The surface this binder covers is mostly one exposed loop of the target, flanked by the start of a helix, the edge of a strand and the chain's last residue. It is mixed ground: an acidic and a basic side chain sit side by side, with greasy and aromatic residues around them. The target is Mth938-like domain-containing protein, and the binder is a nanobody, which reaches out with three variable loops, CDR1, CDR2 and CDR3.

Target sequence: MKITHYSFGKIVINGNEYTQDIIVFHDSVFPSWWRKQGHSLCIEDLGEVLKKDVKILVVGTGAYERMQVPQSLIEELKQRGIETFVYETEKAVAVFNQLLAEGKAVAGAFHLTC

Starting nanobody: QVQLVESGGGLVQAGGSLRLSCTASGYSISLFGPAWYRQAPGKERELVAAISTSGKTHYADSVKGRFTISRDNTKNTVSLQMDSLKPEDTAVYYCNAVSNNIELGVYGEFWGQGTQVTVSS

Here is the predicted structure of the unmutated complex.
């Protein structure tokens, strides 16, 4: 699994183009990722992550950082054994690819637009 | 605590210009992704313009080419230059800031009280 391109509203993963928000795992994708509150992430939005043995979550907050990741969510994920890193989406994609190449148990949750 | 205060709204004729300003207090605006939203009567609040912490800008299609967002970290302000105003631009304009900076303990979403912009035909 490798993310080869990101630009506003578009991500390319293993040659497949996606134009909606997405969660990316080492072996699969969860496309058309929808959040309960459009610009604020909550634990209910991360059910696909919690089903897998993920130890690191990298969150892309959008190209212009409009998605909020509350501290309470980060603390809850940490209590569940998941370390969380939060960046604007271009950097989040780069960090995800690096951690994946290092063999880490990482998932990426990416907001593709603002 | 972060507070955002807008200024610069008012009444202007179509084709005119206004400059909105938003001053942050409590923390440096450089720790946030600031934006301007607007809400016209009977409509949902919509994103007008945003600027990333790295300085990249985004505009709604309806204002692209007419509006310019900028940030001045030394004055702790974000501004919206609005040129070629149309009656359709009439709305309450809100300053918004979002930070996800866990390392500095600066995170959350913050809104100003809003400033009215009215464009007469």
């Amino acid at each position: 699994m490798k993310i080869t391109h990101y630009s506003f509203g578009k991500i390319v993963i293993n040659g497949n183009e996606y134009t909606q928000d997405i969660i990316v795992f080492h072996d699969s994708v969860f496309p058309s990722w929808w959040r309960k509150q459009g610009h604020s992430l909550c634990i209910e939005d991360l059910g696909e992550v919690l089903k897998k043995d993920v130890k690191i979550l990298v969150v892309g907050t959008g190209a212009y950082e409009r998605m909020q990741v509350p501290q309470s969510l980060i603390e809850e994920l940490k209590q569940r054994g998941i370390e969380t890193f939060v960046y604007e989406t271009e950097k989040a994609v780069a960090v995800f690819n690096q951690l994946l190449a290092e063999g880490k148990a990482v998932a990426g949750a990416f907001h593709l637009t603002c | 605590q972060v507070q955002l205060v807008e200024s610069g709204g008012g009444l202007v004729q179509a084709g005119g210009s206004l400059r909105l300003s938003c001053t942050a207090s409590g923390y440096s605006i450089s720790l946030f992704g600031p934006a301007w939203y607007r809400q016209a009567p009977g409509k949902e609040r919509e994103l007008v313009a945003a600027i990333s912490t790295s300085g990249k800008t985004h505009y709604a299609d309806s204002v692209k080419g007419r509006f310019t967002i900028s940030r001045d970290n030394t004055k702790n302000t974000v501004s919206l230059q609005m040129d070629s105003l149309k009656p359709e631009d009439t709305a309450v304009y809100y300053c918004n800031a979002v930070s996800n900076n866990i390392e500095l303990g600066v995170y959350g979403e913050f809104w100003g009280q809003g400033t009215q912009v009215t464009v007469s035909s």

Residues are numbered straight along each chain as shown. On the target, the loop runs from Ala63 to Pro70 and includes Glu65 and Arg66. Gln71 and Ile74 lie on the helix, Val86 on the strand, and Phe8, His39 and Cys114 close by. Every structure and every effect described here is computed, not measured, and may be mistaken.

Each variant is made from the working design, the best so far, and replaces it only if predicted to bind better. At the start, the model has no placement of the nanobody that can be trusted.

Variant 1: position 58

What does glutamate do in place of His58, in CDR2? With no reliable placement, the contacts of His58 are unknown.

Prediction: the change is expected to hurt, and the working design stays as it is. The variant has no trustworthy placement either, so contacts cannot explain the result. The new negative charge may be unwelcome, but that is only an inference.

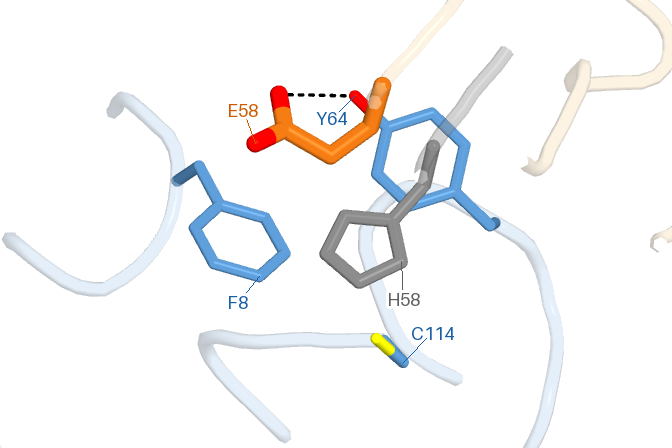
Glutamate (orange) in place of the binder's His58 (gray), with target residues Phe8, Tyr64 and Cys114 in blue. Each close-up shows one of several predicted models, with close polar atoms joined by dashes; the description keeps to bonds found in a majority of the models.

Variant 2: positions 33 and 34

What if CDR1 takes two changes, valine in place of Gly33 and asparagine in place of Pro34? The contacts of the old pair are again unknown.

Prediction: the effect is negative, and neither change is kept. The variant's placement is also unreliable. Both changes alter how freely the backbone can bend, which may matter, but the two cannot be separated.

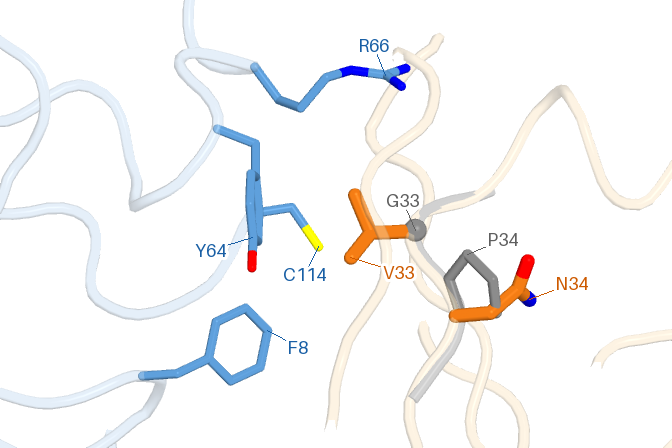
Valine in place of Gly33 and asparagine in place of Pro34, the old binder laid onto the new pose, with target residues Phe8, Tyr64, Arg66 and Cys114.

Variant 3: position 98

Does isoleucine in place of Val98, in CDR3, matter, when it adds just one carbon? What Val98 touches is not known.

Prediction: the change is expected to help, and it joins the working design. The model now finds a believable placement, with Ile98 resting against the target's Arg66 and Gln68. The likely reason is size: a slightly larger greasy side chain can cover more of these two long residues.

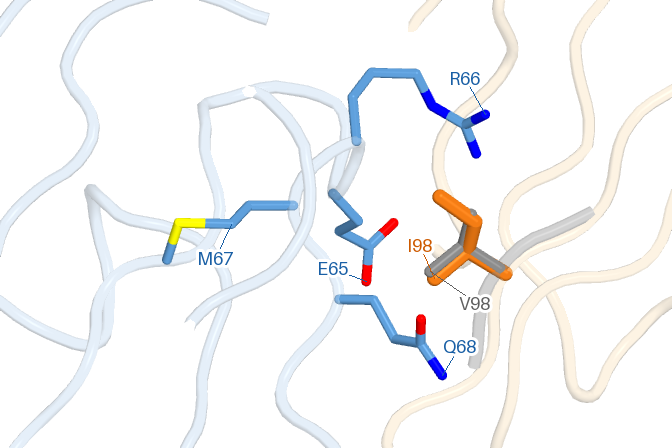
Isoleucine in place of Val98, with target residues Glu65, Arg66, Met67 and Gln68.

Variant 4: position 100

How does tyrosine fare in place of Asn100, in CDR3? The Asn100 side chain hydrogen-bonds to the target's backbone at Met67 and Val69, and it packs against Gln68 and Val86.

Prediction: the change is expected to hurt badly, so Asn100 stays. The reliable placement is lost, and no new contacts can be read. Tyrosine is much bulkier than asparagine and lacks its amide, so it probably cannot replace those bonds in the same space.

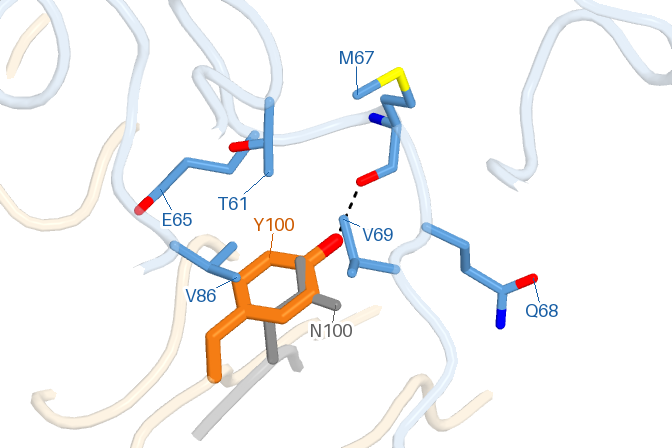
Tyrosine in place of Asn100, with target residues Thr61, Glu65, Met67, Gln68, Val69 and Val86.

Variant 5: positions 100 and 108

What if valine stands in place of Asn100 and asparagine in place of Gly108, both in CDR3? Asn100 has the bonds and packing just described, while Gly108 only grazes Gln68.

Prediction: the effect is strongly negative, and the working design is unchanged. Again no dependable placement remains. Valine's side chain cannot hydrogen-bond, which may cost the contacts to the target's backbone, though the share owed to Gly108 is unknown.

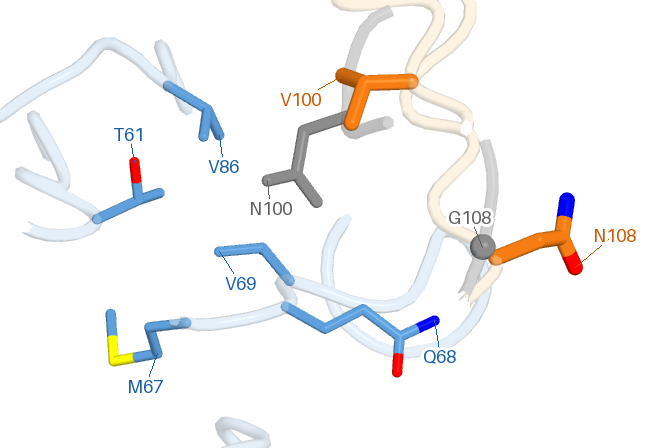
Valine in place of Asn100 and asparagine in place of Gly108, laid onto the earlier design's pose, with target residues Thr61, Met67, Gln68, Val69 and Val86.

Variant 6: positions 52 and 98

Can the interface take phenylalanine in place of Ser52, in CDR2, together with threonine in place of Ile98? Ser52 packs against the target's Tyr64, and Ile98 against Arg66 and Gln68.

Prediction: the pair is expected to hurt badly, and neither change is carried forward. The placement becomes unreliable. Phenylalanine is far larger than serine, and threonine is more polar than isoleucine; either could be at fault.

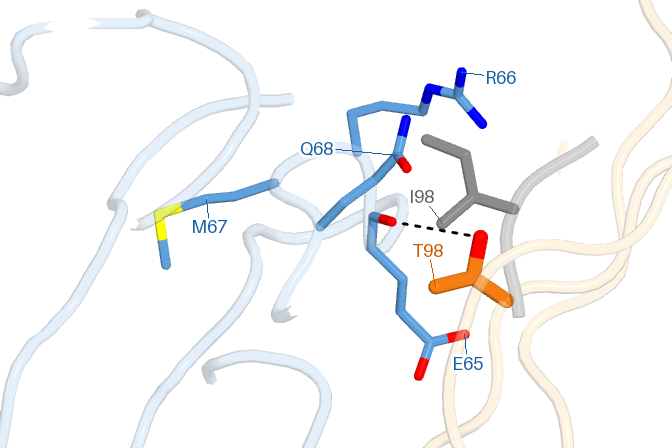
Threonine in place of Ile98, with target residues Glu65, Arg66, Met67 and Gln68.

Variant 7: position 96

Would phenylalanine serve in place of Asn96, in CDR3? Asn96 hydrogen-bonds to the target's Arg66.

Prediction: a large negative effect, so Asn96 remains. No contacts can be trusted in the variant. Phenylalanine's side chain has no polar group to bond with Arg66, which is the probable reason.

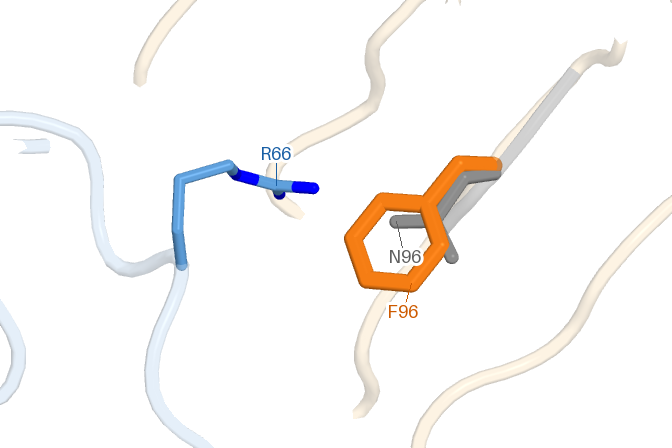
Phenylalanine in place of Asn96, laid onto the earlier design's pose, with target residue Arg66.

Variant 8: positions 52 and 108

What happens with phenylalanine in place of Ser52 and lysine in place of Gly108? Ser52 packs against Tyr64, and Gly108 lightly meets Gln68.

Prediction: this variant is expected to do much worse, and the working design stands. Its placement cannot be relied on. Both new side chains are much larger than the old, so crowding is a fair guess, but it cannot be pinned on one of them.

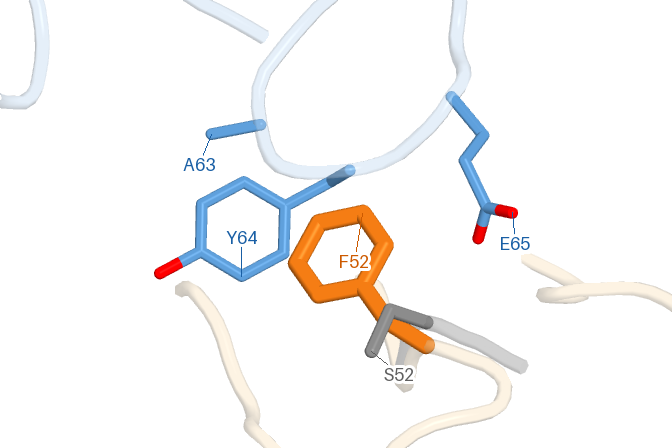
Phenylalanine in place of Ser52, laid onto the earlier design's pose, with target residues Ala63, Tyr64 and Glu65.

Variant 9: positions 100 and 107

Does tyrosine in place of Asn100 fare differently alongside leucine in place of Tyr107, also in CDR3? Asn100 bonds to the backbone of Met67 and Val69 and packs against Gln68 and Val86, while Tyr107 packs against Gln71.

Prediction: the effect is strongly negative, and both old residues stay. No firm placement survives. Tyrosine at 100 is expected to hurt this much by itself, so the result says little about leucine at 107.

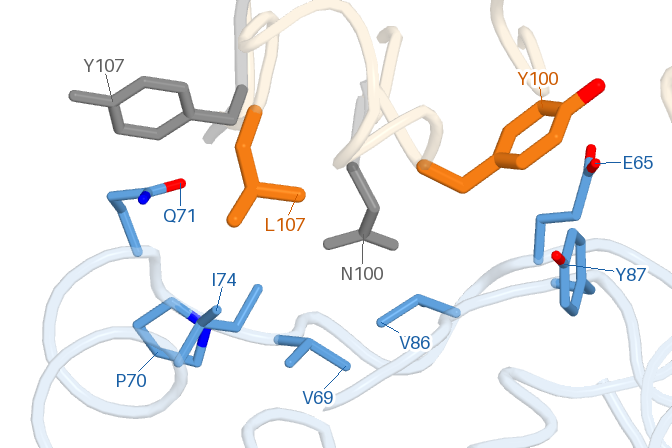
Tyrosine in place of Asn100 and leucine in place of Tyr107, with target residues Glu65, Val69, Pro70, Gln71, Ile74, Val86 and Tyr87.

Variant 10: positions 35 and 102

What of tryptophan in place of Ala35, in CDR1, with histidine in place of Ile102, in CDR3? Ala35 packs against Arg66, and Ile102 against Ile74.

Prediction: the pair is expected to hurt badly and is dropped. The variant has no placement worth reading. Tryptophan is far bigger than alanine, and histidine is a more polar partner for Ile74 than isoleucine; which matters more is unclear.

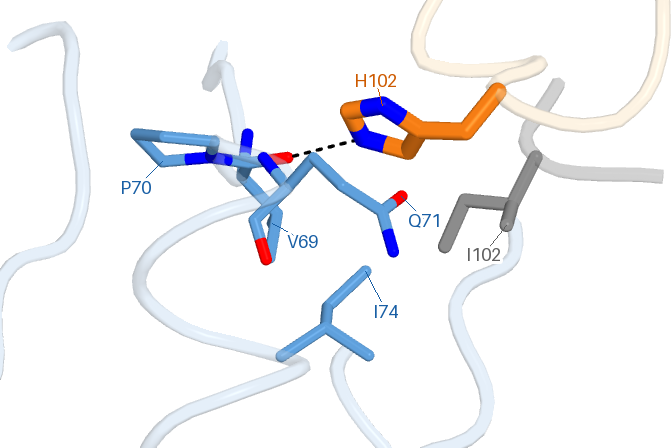
Histidine in place of Ile102, with target residues Val69, Pro70, Gln71 and Ile74.

Variant 11: positions 58 and 107

How do two aromatic changes do, tyrosine in place of His58 and phenylalanine in place of Tyr107? His58 packs against Phe8, Tyr64 and Cys114, and Tyr107 against Gln71.

Prediction: the effect is positive, and both changes enter the working design. Tyr58 keeps Tyr64 and Cys114 but gives up Phe8. Phe107 keeps Gln71 and adds Ile74, while Ser54 gains a hydrogen bond to Glu88. Without its hydroxyl, phenylalanine may suit greasy Ile74 better, though the two changes are not tested apart.

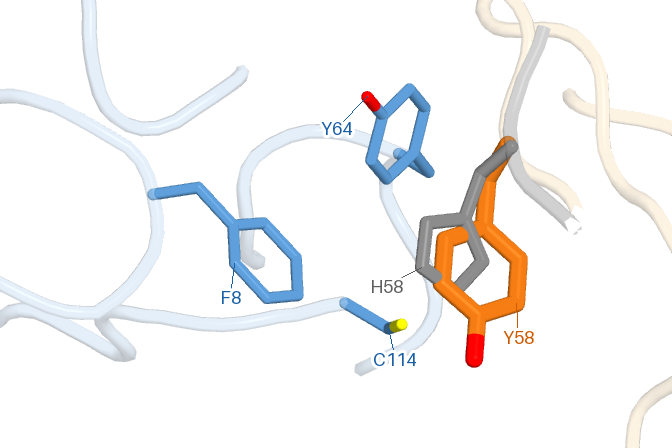
Tyrosine in place of His58, with target residues Phe8, Tyr64 and Cys114.

Variant 12: positions 33 and 53

What do aspartate in place of Gly33 and serine in place of Thr53, in CDR2, do together? The backbone of Gly33 hydrogen-bonds to Arg66. Thr53 bonds to Glu65 through both backbone and side chain, and packs against it.

Prediction: the variant is expected to be much worse, so both old residues stay. The placement is no longer dependable. Aspartate's negative charge might be repelled by Glu65, yet Arg66 could attract it, so the cause stays open.

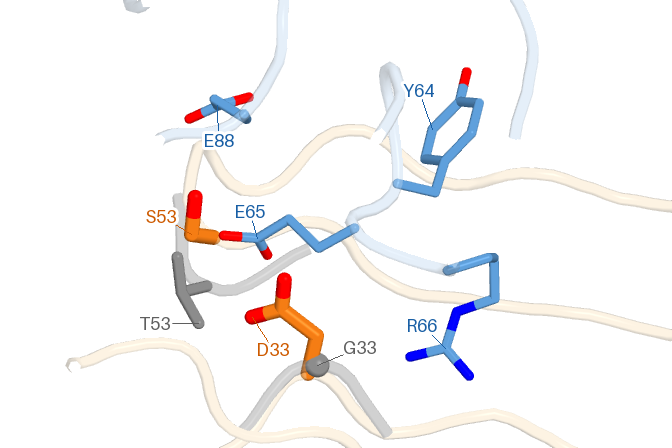
Aspartate in place of Gly33 and serine in place of Thr53, laid onto the earlier design's pose, with target residues Tyr64, Glu65, Arg66 and Glu88.

Variant 13: positions 98 and 102

Is there a gain from alanine in place of Ile98 with tyrosine in place of Ile102? Ile98 packs against Arg66 and Gln68, and Ile102 against Ile74 and Val86.

Prediction: the effect is negative, and neither change is kept. Ala98 hardly reaches its old partners. Tyr102 still packs against Ile74 and Val86, and its side chain adds a hydrogen bond to the backbone of Val69. Glu109 gains packing on Gln68, but Ser54 loses its bond to Glu88, Lys56 its salt bridge with Glu90, and Asn100 its packing on Val69. Alanine's small size is a plausible cause.

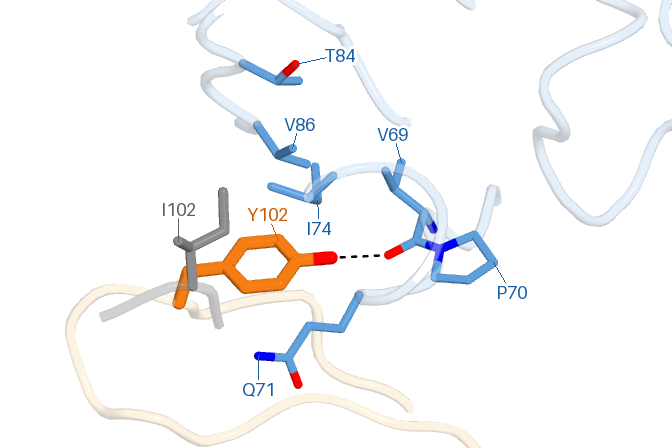
Tyrosine in place of Ile102, with target residues Val69, Pro70, Gln71, Ile74, Thr84 and Val86.

Variant 14: position 33

What does serine bring in place of Gly33, whose backbone bonds to Arg66?

Prediction: the change is expected to help, and serine is carried forward. The backbone bond stays. The new side chain hydrogen-bonds to Arg66 and to the backbone of Tyr64, and packs against Glu65. Ala50 also packs against Arg66, while Thr57 loses a backbone bond to Tyr64. A small polar side chain probably suits this polar spot.

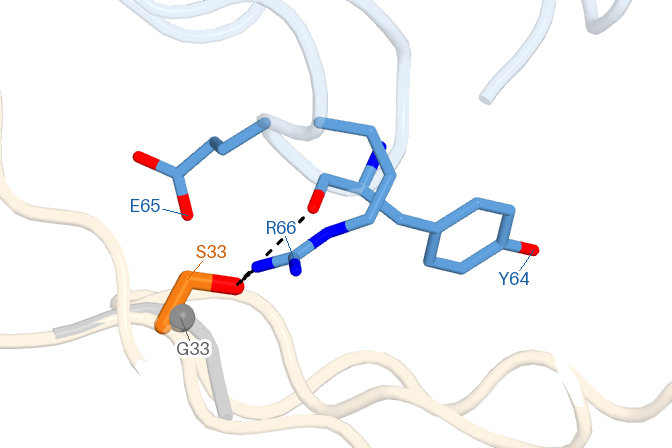
Serine in place of Gly33, with target residues Tyr64, Glu65 and Arg66.

Variant 15: positions 33 and 102

Would tyrosine in place of Ser33 and glutamine in place of Ile102 do better still? Ser33 has the contacts just described, and Ile102 now packs against Phe85 and Val86.

Prediction: the pair is expected to hurt, and the working design holds. Tyr33 bonds to and packs against Glu65 and keeps the backbone bond to Arg66, but loses the side-chain bonds to Arg66 and Tyr64's backbone. Gln102 trades its packing for bonds to the backbone of Thr84 and Val86. Nearby, Ala50 shifts from Arg66 to Tyr64, Thr57 regains its bond to Tyr64, Tyr58 reaches Phe8, and Thr53 loses both bonds to Glu65. Tyrosine's bulk may disturb this region, but glutamine could share the blame.

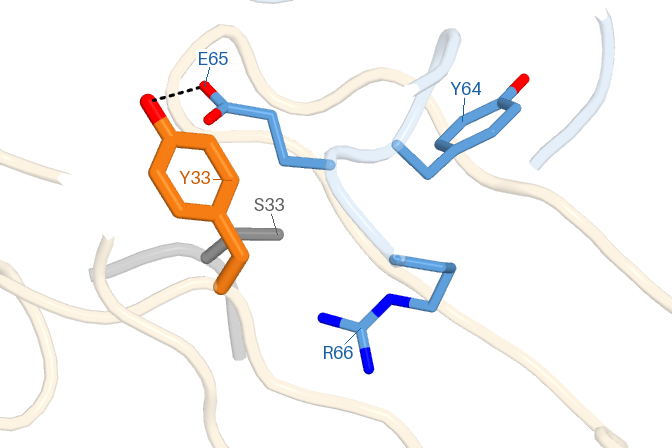
Tyrosine in place of Ser33, with target residues Tyr64, Glu65 and Arg66.

Variant 16: positions 58 and 102

What if tryptophan stands in place of Tyr58 and tyrosine in place of Ile102? Tyr58 packs against Tyr64 and Cys114, and Ile102 against Phe85 and Val86.

Prediction: the effect is positive, and both changes are adopted. Trp58 keeps its partners and adds Phe8. Tyr102 packs against Val69 and Val86, and its side chain bonds to the backbone of Val69. Ser33 now bonds to Glu65 instead of Tyr64's backbone, and only its backbone still bonds to Arg66. Ala35 packs against Arg66 and Ser52 against Tyr64, while Ala50 leaves Arg66. Tryptophan's large aromatic face probably helps it cover Phe8 and Tyr64, though the shares are not separated.

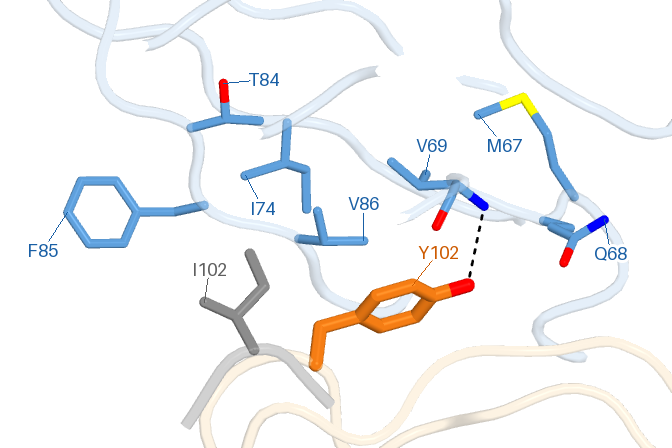
Tyrosine in place of Ile102, with target residues Met67, Gln68, Val69, Ile74, Thr84, Phe85 and Val86.

What the target wants

The last variant is the overall best, predicted to bind far better than the start and now placed with confidence.

Final design: QVQLVESGGGLVQAGGSLRLSCTASGYSISLFSPAWYRQAPGKERELVAAISTSGKTWYADSVKGRFTISRDNTKNTVSLQMDSLKPEDTAVYYCNAISNNYELGVFGEFWGQGTQVTVSS

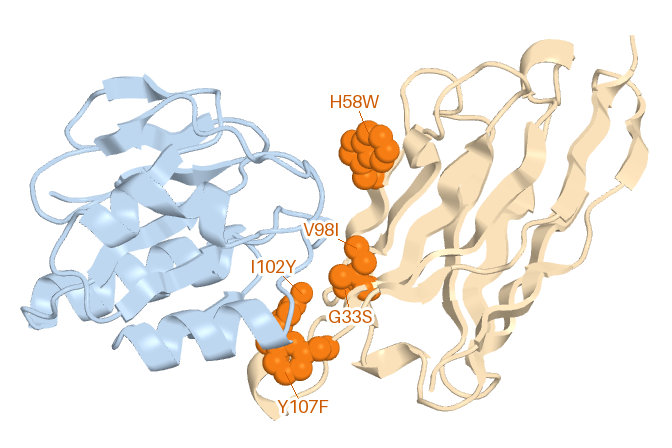
The whole final complex, target pale blue and binder pale orange, with the side chains that differ from the start as orange spheres.

The predictions favor a large aromatic at 58, against Phe8, Tyr64 and Cys114; tyrosine and then tryptophan both arrive in improved variants, each with a partner change, while glutamate alone is expected to hurt. At 98 they favor isoleucine, which helps on its own; alanine and threonine appear only in losing pairs. At 33, serine helps alone, and the valine, aspartate and tyrosine pairs all fail.

Asn96 is best kept for its bond to Arg66. Asn100 is also best kept, since tyrosine alone is expected to hurt badly, even though the final model shows no contact for it. Thr53, with its bonds to Glu65, looks worth keeping too, though serine there is tested only beside aspartate at 33.

Phenylalanine at 107, near Pro70, Gln71 and Ile74, and tyrosine at 102, near Val69 and Val86, are favored with less certainty. Each wins only in company, and tyrosine at 102 also appears in a losing pair.

The predictions advise against bulk at 35, 52 and 108, where every larger side chain tried belongs to a failing pair, so no single one is proven guilty. In short, they favor broad aromatic and greasy cover at the edges, and small or polar side chains beside Glu65 and Arg66.